# Mutating a minibinder against a DUF4325 domain-containing protein

The target was a DUF4325 domain-containing protein from Pseudomonadota.

Target sequence: MVVKVMDHVRTASSYEDGDVIFRLILPPVMEGQRVEVDFTGITSVPSAFVNAAFVRLLEQVSLERAREVLTFVQSTRQINELIRSRFEFVEQEKKRLAGV

Starting minibinder: QNIDELIEDLLEMLAQVFEKIGDKDSKEKKKFKKKVKKLIRMLVRAGALDKEENFQEFKEFLKKILKEALENGNLDEFLKKLKKKVFRLIIRQ

Modelled complex:
Amino acid sequence: MVVKVMDHVRTASSYEDGDVIFRLILPPVMEGQRVEVDFTGITSVPSAFVNAAFVRLLEQVSLERAREVLTFVQSTRQINELIRSRFEFVEQEKKRLAGV
Amino acid sequence: QNIDELIEDLLEMLAQVFEKIGDKDSKEKKKFKKKVKKLIRMLVRAGALDKEENFQEFKEFLKKILKEALENGNLDEFLKKLKKKVFRLIIRQ
């Protein structure tokens, strides 16, 4: 499954934009289907977009599962680094919660 | 935001749940209270309750799951639901 971000949102600049992408990718990710997210035309995104679109998946699936099925293509260094940083932050908070 | 008041109200309601269950000693009650306080401190440290709408949402959620715990005596389910909500609010940031 391929999701071109700009086919669904104008700018990828807000939590609401991220929510549109999240609703598209959540079902196939939960089913273990490969999902390719295409960032063609997008140079950078704010953390709100990444949180809404991708980080919320970690409520439903493990980080390992998300990494197995999600592929980010045509993404800049900024986009790739932000996604990695947010996934790492959330995984650490998830571990802290497990220790409660 | 009045986090201290929230914690005090929560602990008072938990005491009512402990009275209904009636089978936990003082060490178990103290350990459970520490877990609940730790979860709330995680929210505060993350800034997850800074917005009034998030704070009110969390208060209403707490009221709901405390009512459920009073009705069914299931503290494990209470803690599981609280952990899930804490995670959700933290990642919203």

All structures here were modeled, so every effect on binding is a prediction rather than a measurement.

1. L79V, V86I and I91K made predicted binding far weaker than that of the starting design, the first template. Binder Ile91 had rested against target Val55, Arg56 and Val90, and binder Val86 against target Leu97. The variant could not be placed reliably, perhaps because lysine brought charge to a largely nonpolar patch beside an arginine.

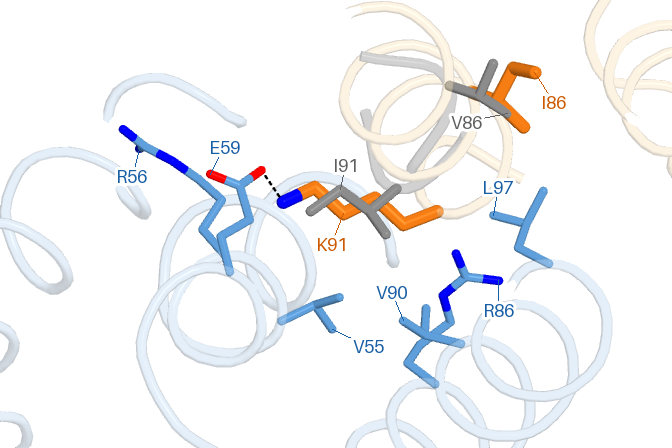
I91K and V86I near target Val55, Arg56, Val90 and Leu97, with old side chains gray, new ones orange and target residues blue. Throughout, dashed lines are the polar contacts of just the one model drawn; the discussion ignores those that don't recur across predictions.

2. With L39F, R45S, K83E and V86L, the design ranked far lower. Binder Leu39 and Lys83 had both contacted target Val100, the lysine also hydrogen bonding to its backbone. Glutamate cannot donate that bond and phenylalanine needs more room, but no dependable complex emerged to test either explanation.

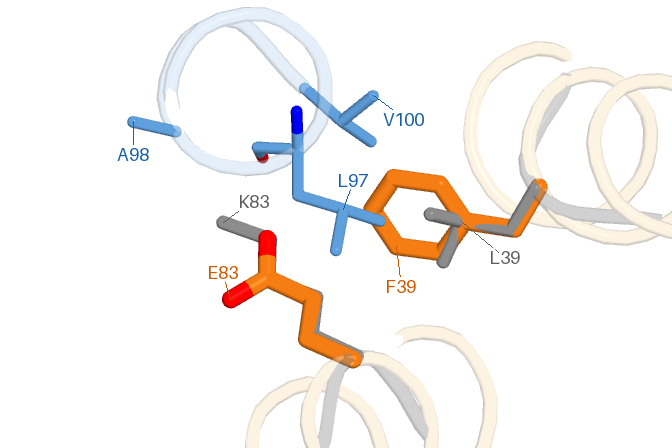
K83E and L39F near target Leu97 and Val100, with the variant laid onto the template's pose.

3. K83T and I91Y sent computed binding sharply down, leaving the binder's position uncertain. Threonine was probably too short to reach the target's Val100 backbone, while tyrosine may have been too bulky for the patch around target Val55 and Val90.

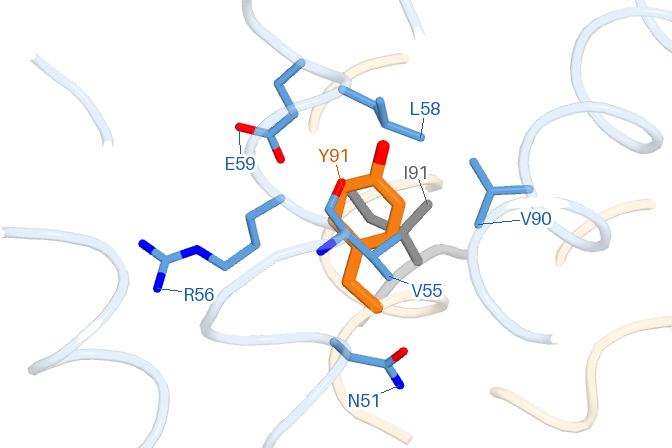
I91Y beside target Val55, Arg56 and Val90.

4. The combination of R88E, I90F and R92K was predicted to be severely damaging, and gave no reliable binding mode. Binder Arg88 had formed a salt bridge with target Glu59, which a glutamate would be expected to repel. An aromatic ring might also have fitted poorly where binder Ile90 had met target Phe89.

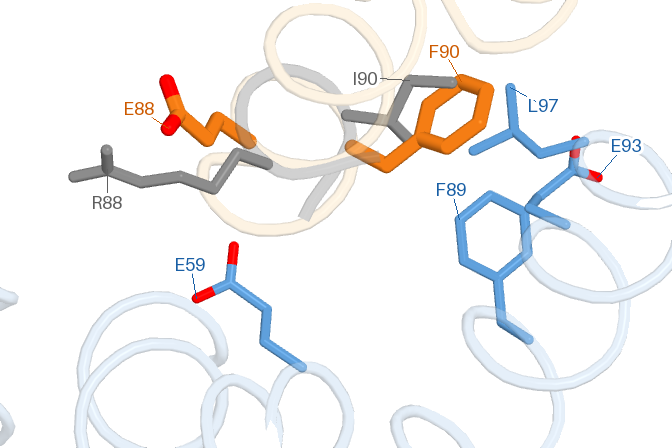
I90F and R88E with target Glu59, Phe89 and Glu93.

5. K84R, I90R and I91L weakened predicted binding. Binder Arg90 kept the contact with target Phe89 and gained a salt bridge to target Glu93, but sat near the like charge of target Arg96. Binder Leu91 held target Val55 while losing Arg56 and Val90. The new salt bridge seemingly did not offset these costs.

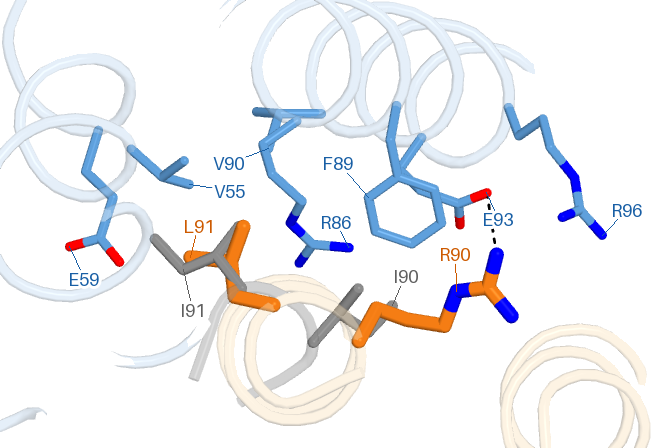
I91L and I90R among target Val55, Phe89, Val90, Glu93 and Arg96.

6. M42I, A46V and I91V ranked higher, and this variant became the template. Binder Ala46 had made no steady contact, whereas Val46 reached target Phe89 and Glu93. That added packing plausibly outweighed several losses: binder Ile42 only grazed target Arg96 and Leu97, binder Val91 reached less far than isoleucine, and binder Gln93 lost its backbone hydrogen bond to target Asn51.

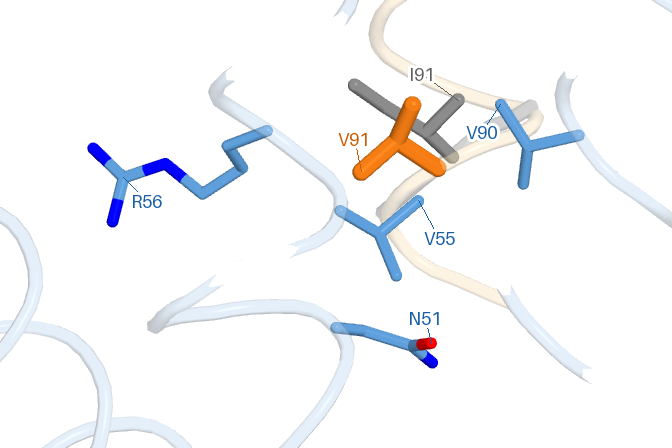
I91V with target Asn51, Val55, Arg56 and Val90.

7. Predicted binding was far weaker after K35F, L39F and K84R, and the complex could not be modeled with confidence. Binder Lys35 and Leu39 had both lain against Val100, the target's last residue. Two aromatic rings may have crowded this spot or disturbed the binder's own helix packing.

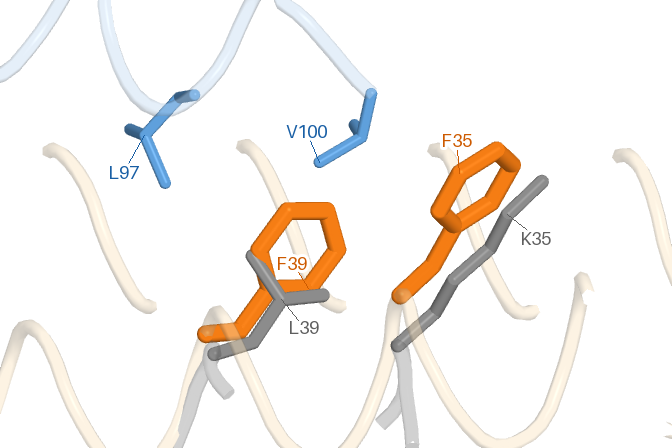
L39F and K35F near target Leu97 and Val100.

8. L39R together with F87L ranked far lower, with no trustworthy placement on the target. Arginine put a charge where binder Leu39 had offered target Val100 a nonpolar surface. Leucine shrank binder Phe87, which had spanned target Leu58, Glu59, Val90, Lys94 and Leu97. This variant alone could not separate the two effects.

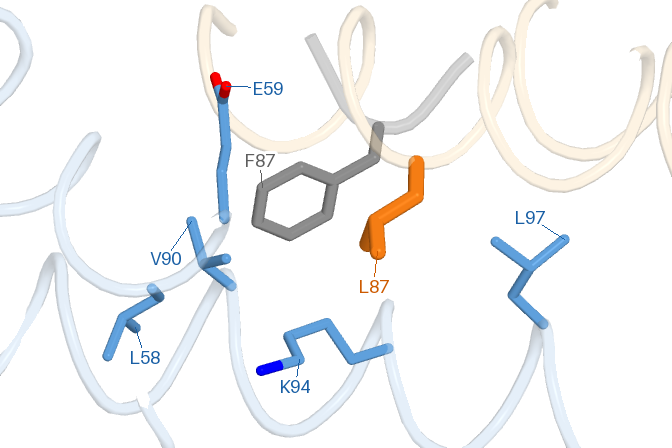
F87L facing target Leu58, Glu59, Val90, Lys94 and Leu97.

9. N72T and F87L were predicted to be advantageous, and both were carried into the template. Binder Leu87 kept target Glu59, Lys94 and Leu97 but gave up Leu58 and Val90, and binder position 72 made no steady contact before or after. The contacts did not explain the gain, but leucine's acceptance here pointed to L39R as the likely problem in variant 8.

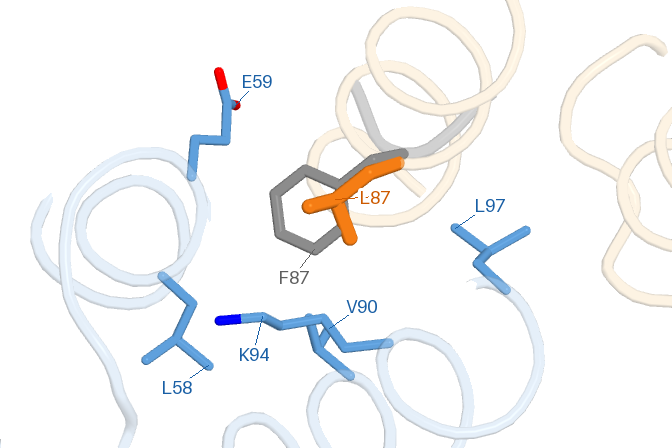
F87L with target Leu58, Glu59, Val90, Lys94 and Leu97.

10. R45D and R88K left computed binding essentially unchanged, and the template stayed. Binder Arg45 had by now paired with target Glu93 while lying near target Arg96; aspartate paired with Arg96 instead. Binder Lys88 preserved the salt bridge to target Glu59. With opposite charges side by side, the target apparently offered position 45 a partner either way.

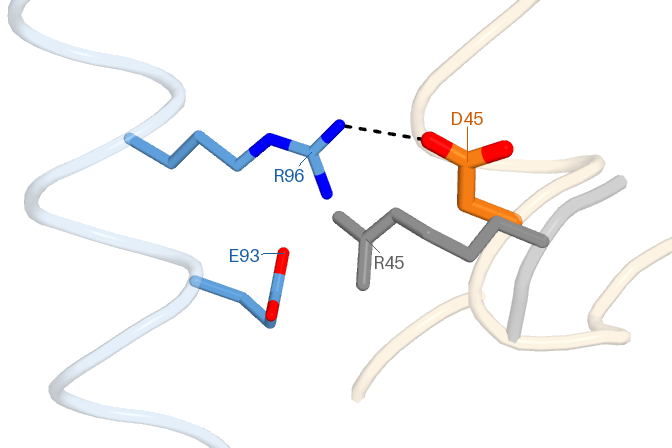
R45D beside target Glu93 and Arg96.

11. R41Q, F61A, R88K and V91I made predicted binding stronger, giving a new template. The restored binder Ile91 contacted target Val55, Arg56, Glu59 and Val90, and its backbone hydrogen bonded to target Asn51 and Arg86. Binder Lys88 retained the bridge to Glu59, while binder positions 41 and 61 had no steady target contact. The fuller fit at 91 may have helped, but no mutation was isolated.

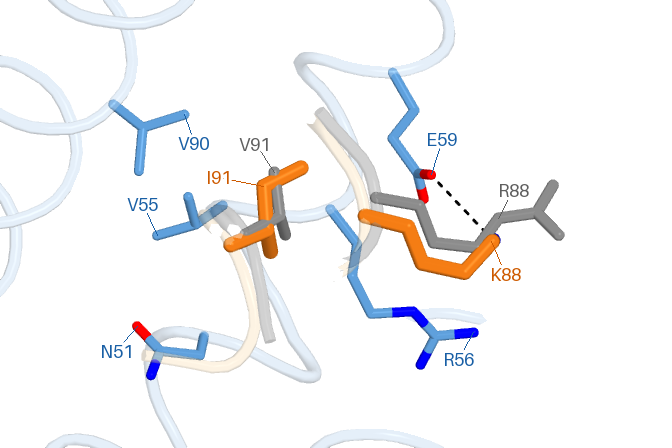
V91I and R88K with target Asn51, Val55, Arg56, Glu59 and Val90.

12. Computed binding went down with L10I, I42Q, K85Q and I90T. Binder Gln42 gained a hydrogen bond to target Glu93, and binder Thr90 still met target Phe89 and Glu93, but binder Lys88 lost its bridge to target Glu59. That loss, or the smaller nonpolar surface of threonine, could have been responsible.

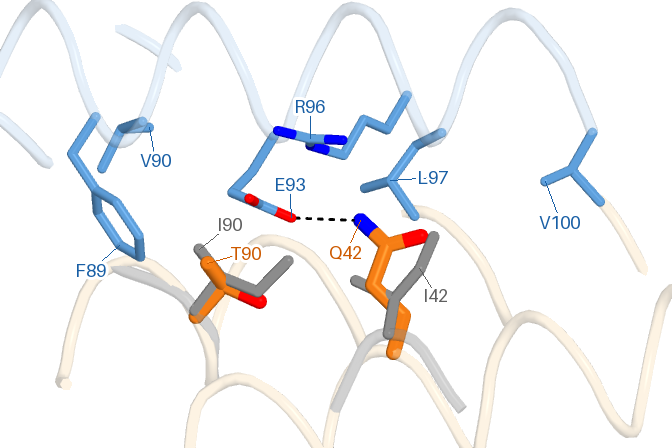
I90T and I42Q near target Phe89, Glu93, Arg96 and Leu97.

13. I3V, L66M and I91V were predicted to be tolerated, without displacing the template. Binder Val91 kept target Val55, Arg56 and Val90 but lost Glu59, and the backbone hydrogen bond to target Asn51 shifted to binder Arg92. The other two mutations lay off the interface. This cast doubt on V91I as the sole source of the gain in variant 11.

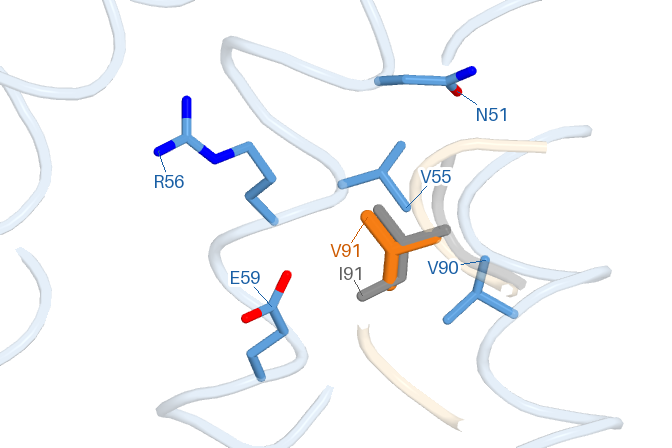
I91V among target Asn51, Val55, Arg56, Glu59 and Val90.

14. A variant carrying I3V, I7L and S26D ranked about level with the template and was not kept. None of these binder positions made steady contact with the target before or after mutation, consistent with the neutral result.

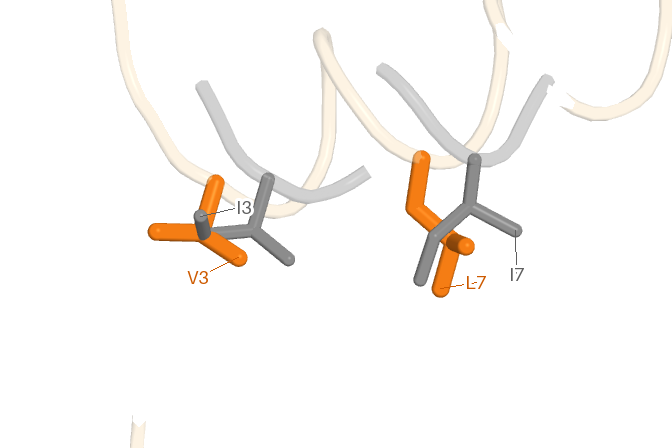
I3V and I7L, with no target residue close enough to be drawn.

15. K35N, K38R, R45T and Q93L gave weaker predicted binding. Binder Asn35 and Arg38 still touched target Val100, and binder Leu93 found target Phe89. Binder Thr45, however, made no steady contact, forfeiting the salt bridge to target Glu93. Unlike aspartate, it formed no replacement pair, which may have contributed.

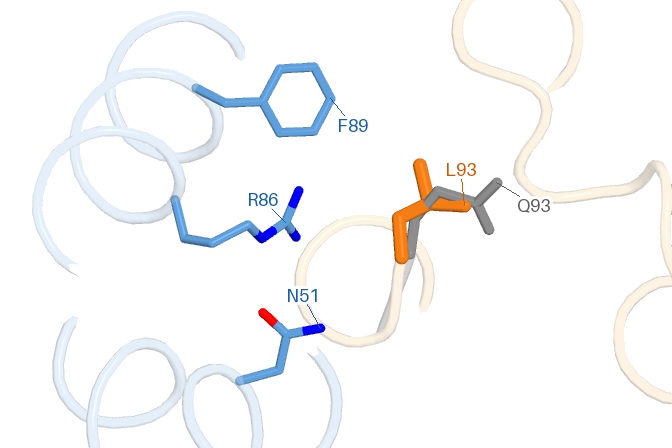
Q93L near target Asn51, Arg86 and Phe89.

16. L39F, I42D and L79W were predicted to be highly damaging, and no credible complex was obtained. Binder Leu39 had supported target Val100, which binder Ile42 and Leu79 had only brushed. Two larger rings and a new charge may have disrupted this corner; every variant containing L39F had fared similarly.

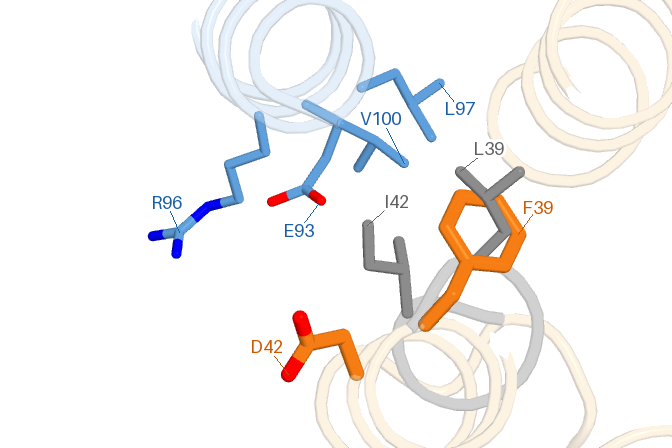
L39F and I42D near target Glu93, Arg96, Leu97 and Val100.

17. Computed binding fell steeply with R45H, V86E, I91T and Q93E. Binder His45 lost the bridge to target Glu93, and binder Glu86 set a charge against nonpolar target Leu97. Binder Thr91 hydrogen bonded to target Glu59 but kept only Val55 of its packing partners. Binder Lys88 also lost its salt bridge, and binder Ile90 its contact with target Phe89, suggesting a widely loosened interface.

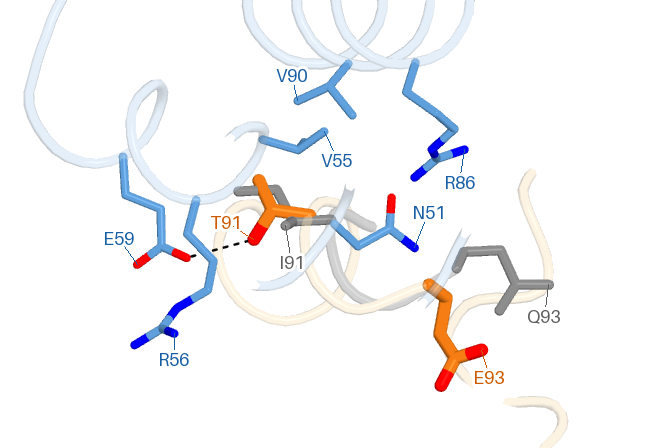
I91T and Q93E with target Asn51, Val55, Arg56, Glu59, Arg86 and Val90.

18. L39P, L87A, R92L and Q93E ranked far lower, and the binding mode was unresolved. Proline probably distorted the binder's second helix where Leu39 had met target Val100. Alanine removed most of the side chain with which binder Leu87 had reached target Glu59, Lys94 and Leu97.

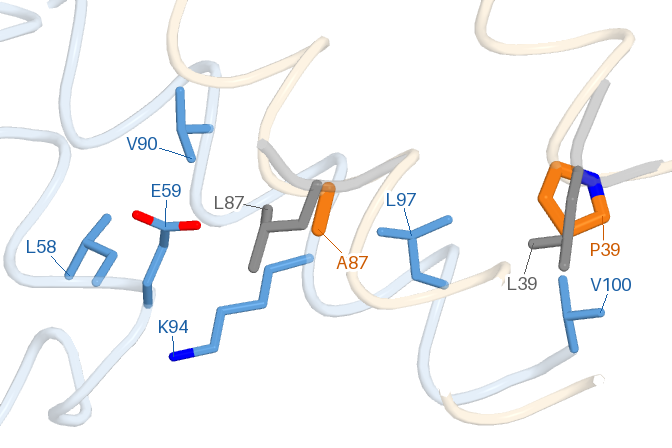
L87A and L39P near target Glu59, Lys94, Leu97 and Val100, with the variant laid onto the template's pose.

19. R45D and I91V made little difference to predicted binding, so the template was retained. Binder Asp45 again exchanged target Glu93 for Arg96 as its salt-bridge partner. Binder Val91 lost the backbone hydrogen bonds and the contact with target Glu59 but held target Val55, Arg56 and Val90, which apparently sufficed.

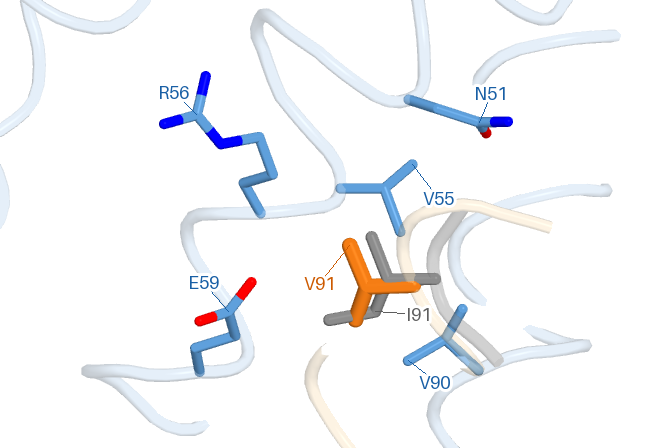
I91V beside target Asn51, Val55, Arg56, Glu59 and Val90.

The best design was variant 11, which ranked far higher than the start and had a confidently modeled interface. It carried R41Q, M42I, A46V, F61A, N72T, F87L and R88K, with position 91 returned to isoleucine.

Final minibinder: QNIDELIEDLLEMLAQVFEKIGDKDSKEKKKFKKKVKKLIQILVRVGALDKEENFQEFKEALKKILKEALETGNLDEFLKKLKKKVLKLIIRQ

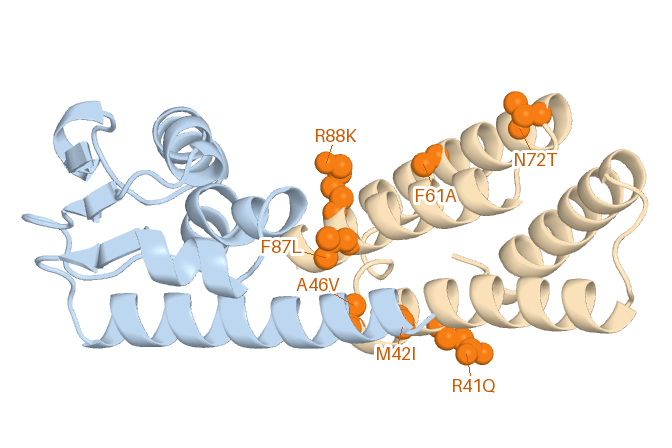
The whole final complex, with the target pale blue, the binder pale orange and side chains that differ from the start as orange spheres.

The predictions favored modestly sized aliphatic side chains from the binder's second and fourth helices. These were isoleucine or valine at 91 against target Val55, Arg56 and Val90; Val46 and Ile90 against target Phe89 and Glu93; and Val86 and Leu87 against target Leu97. The target's terminal Val100 was held by binder Leu39 and by lysines 35, 38 and 83, the last hydrogen bonding to the target backbone. Among charges, the models favored lysine or arginine at binder position 88 for target Glu59, and arginine or aspartate at 45 for target Glu93 or Arg96.

Because mutations came in groups, the warnings rest on recurring patterns. The predictions disfavored replacing binder Leu39 or Lys83, placing acid at 86 or 88, and putting aromatic, charged or polar side chains at 90 or 91. Variants that gained a hydrogen bond or salt bridge while giving up this nonpolar character still ranked lower.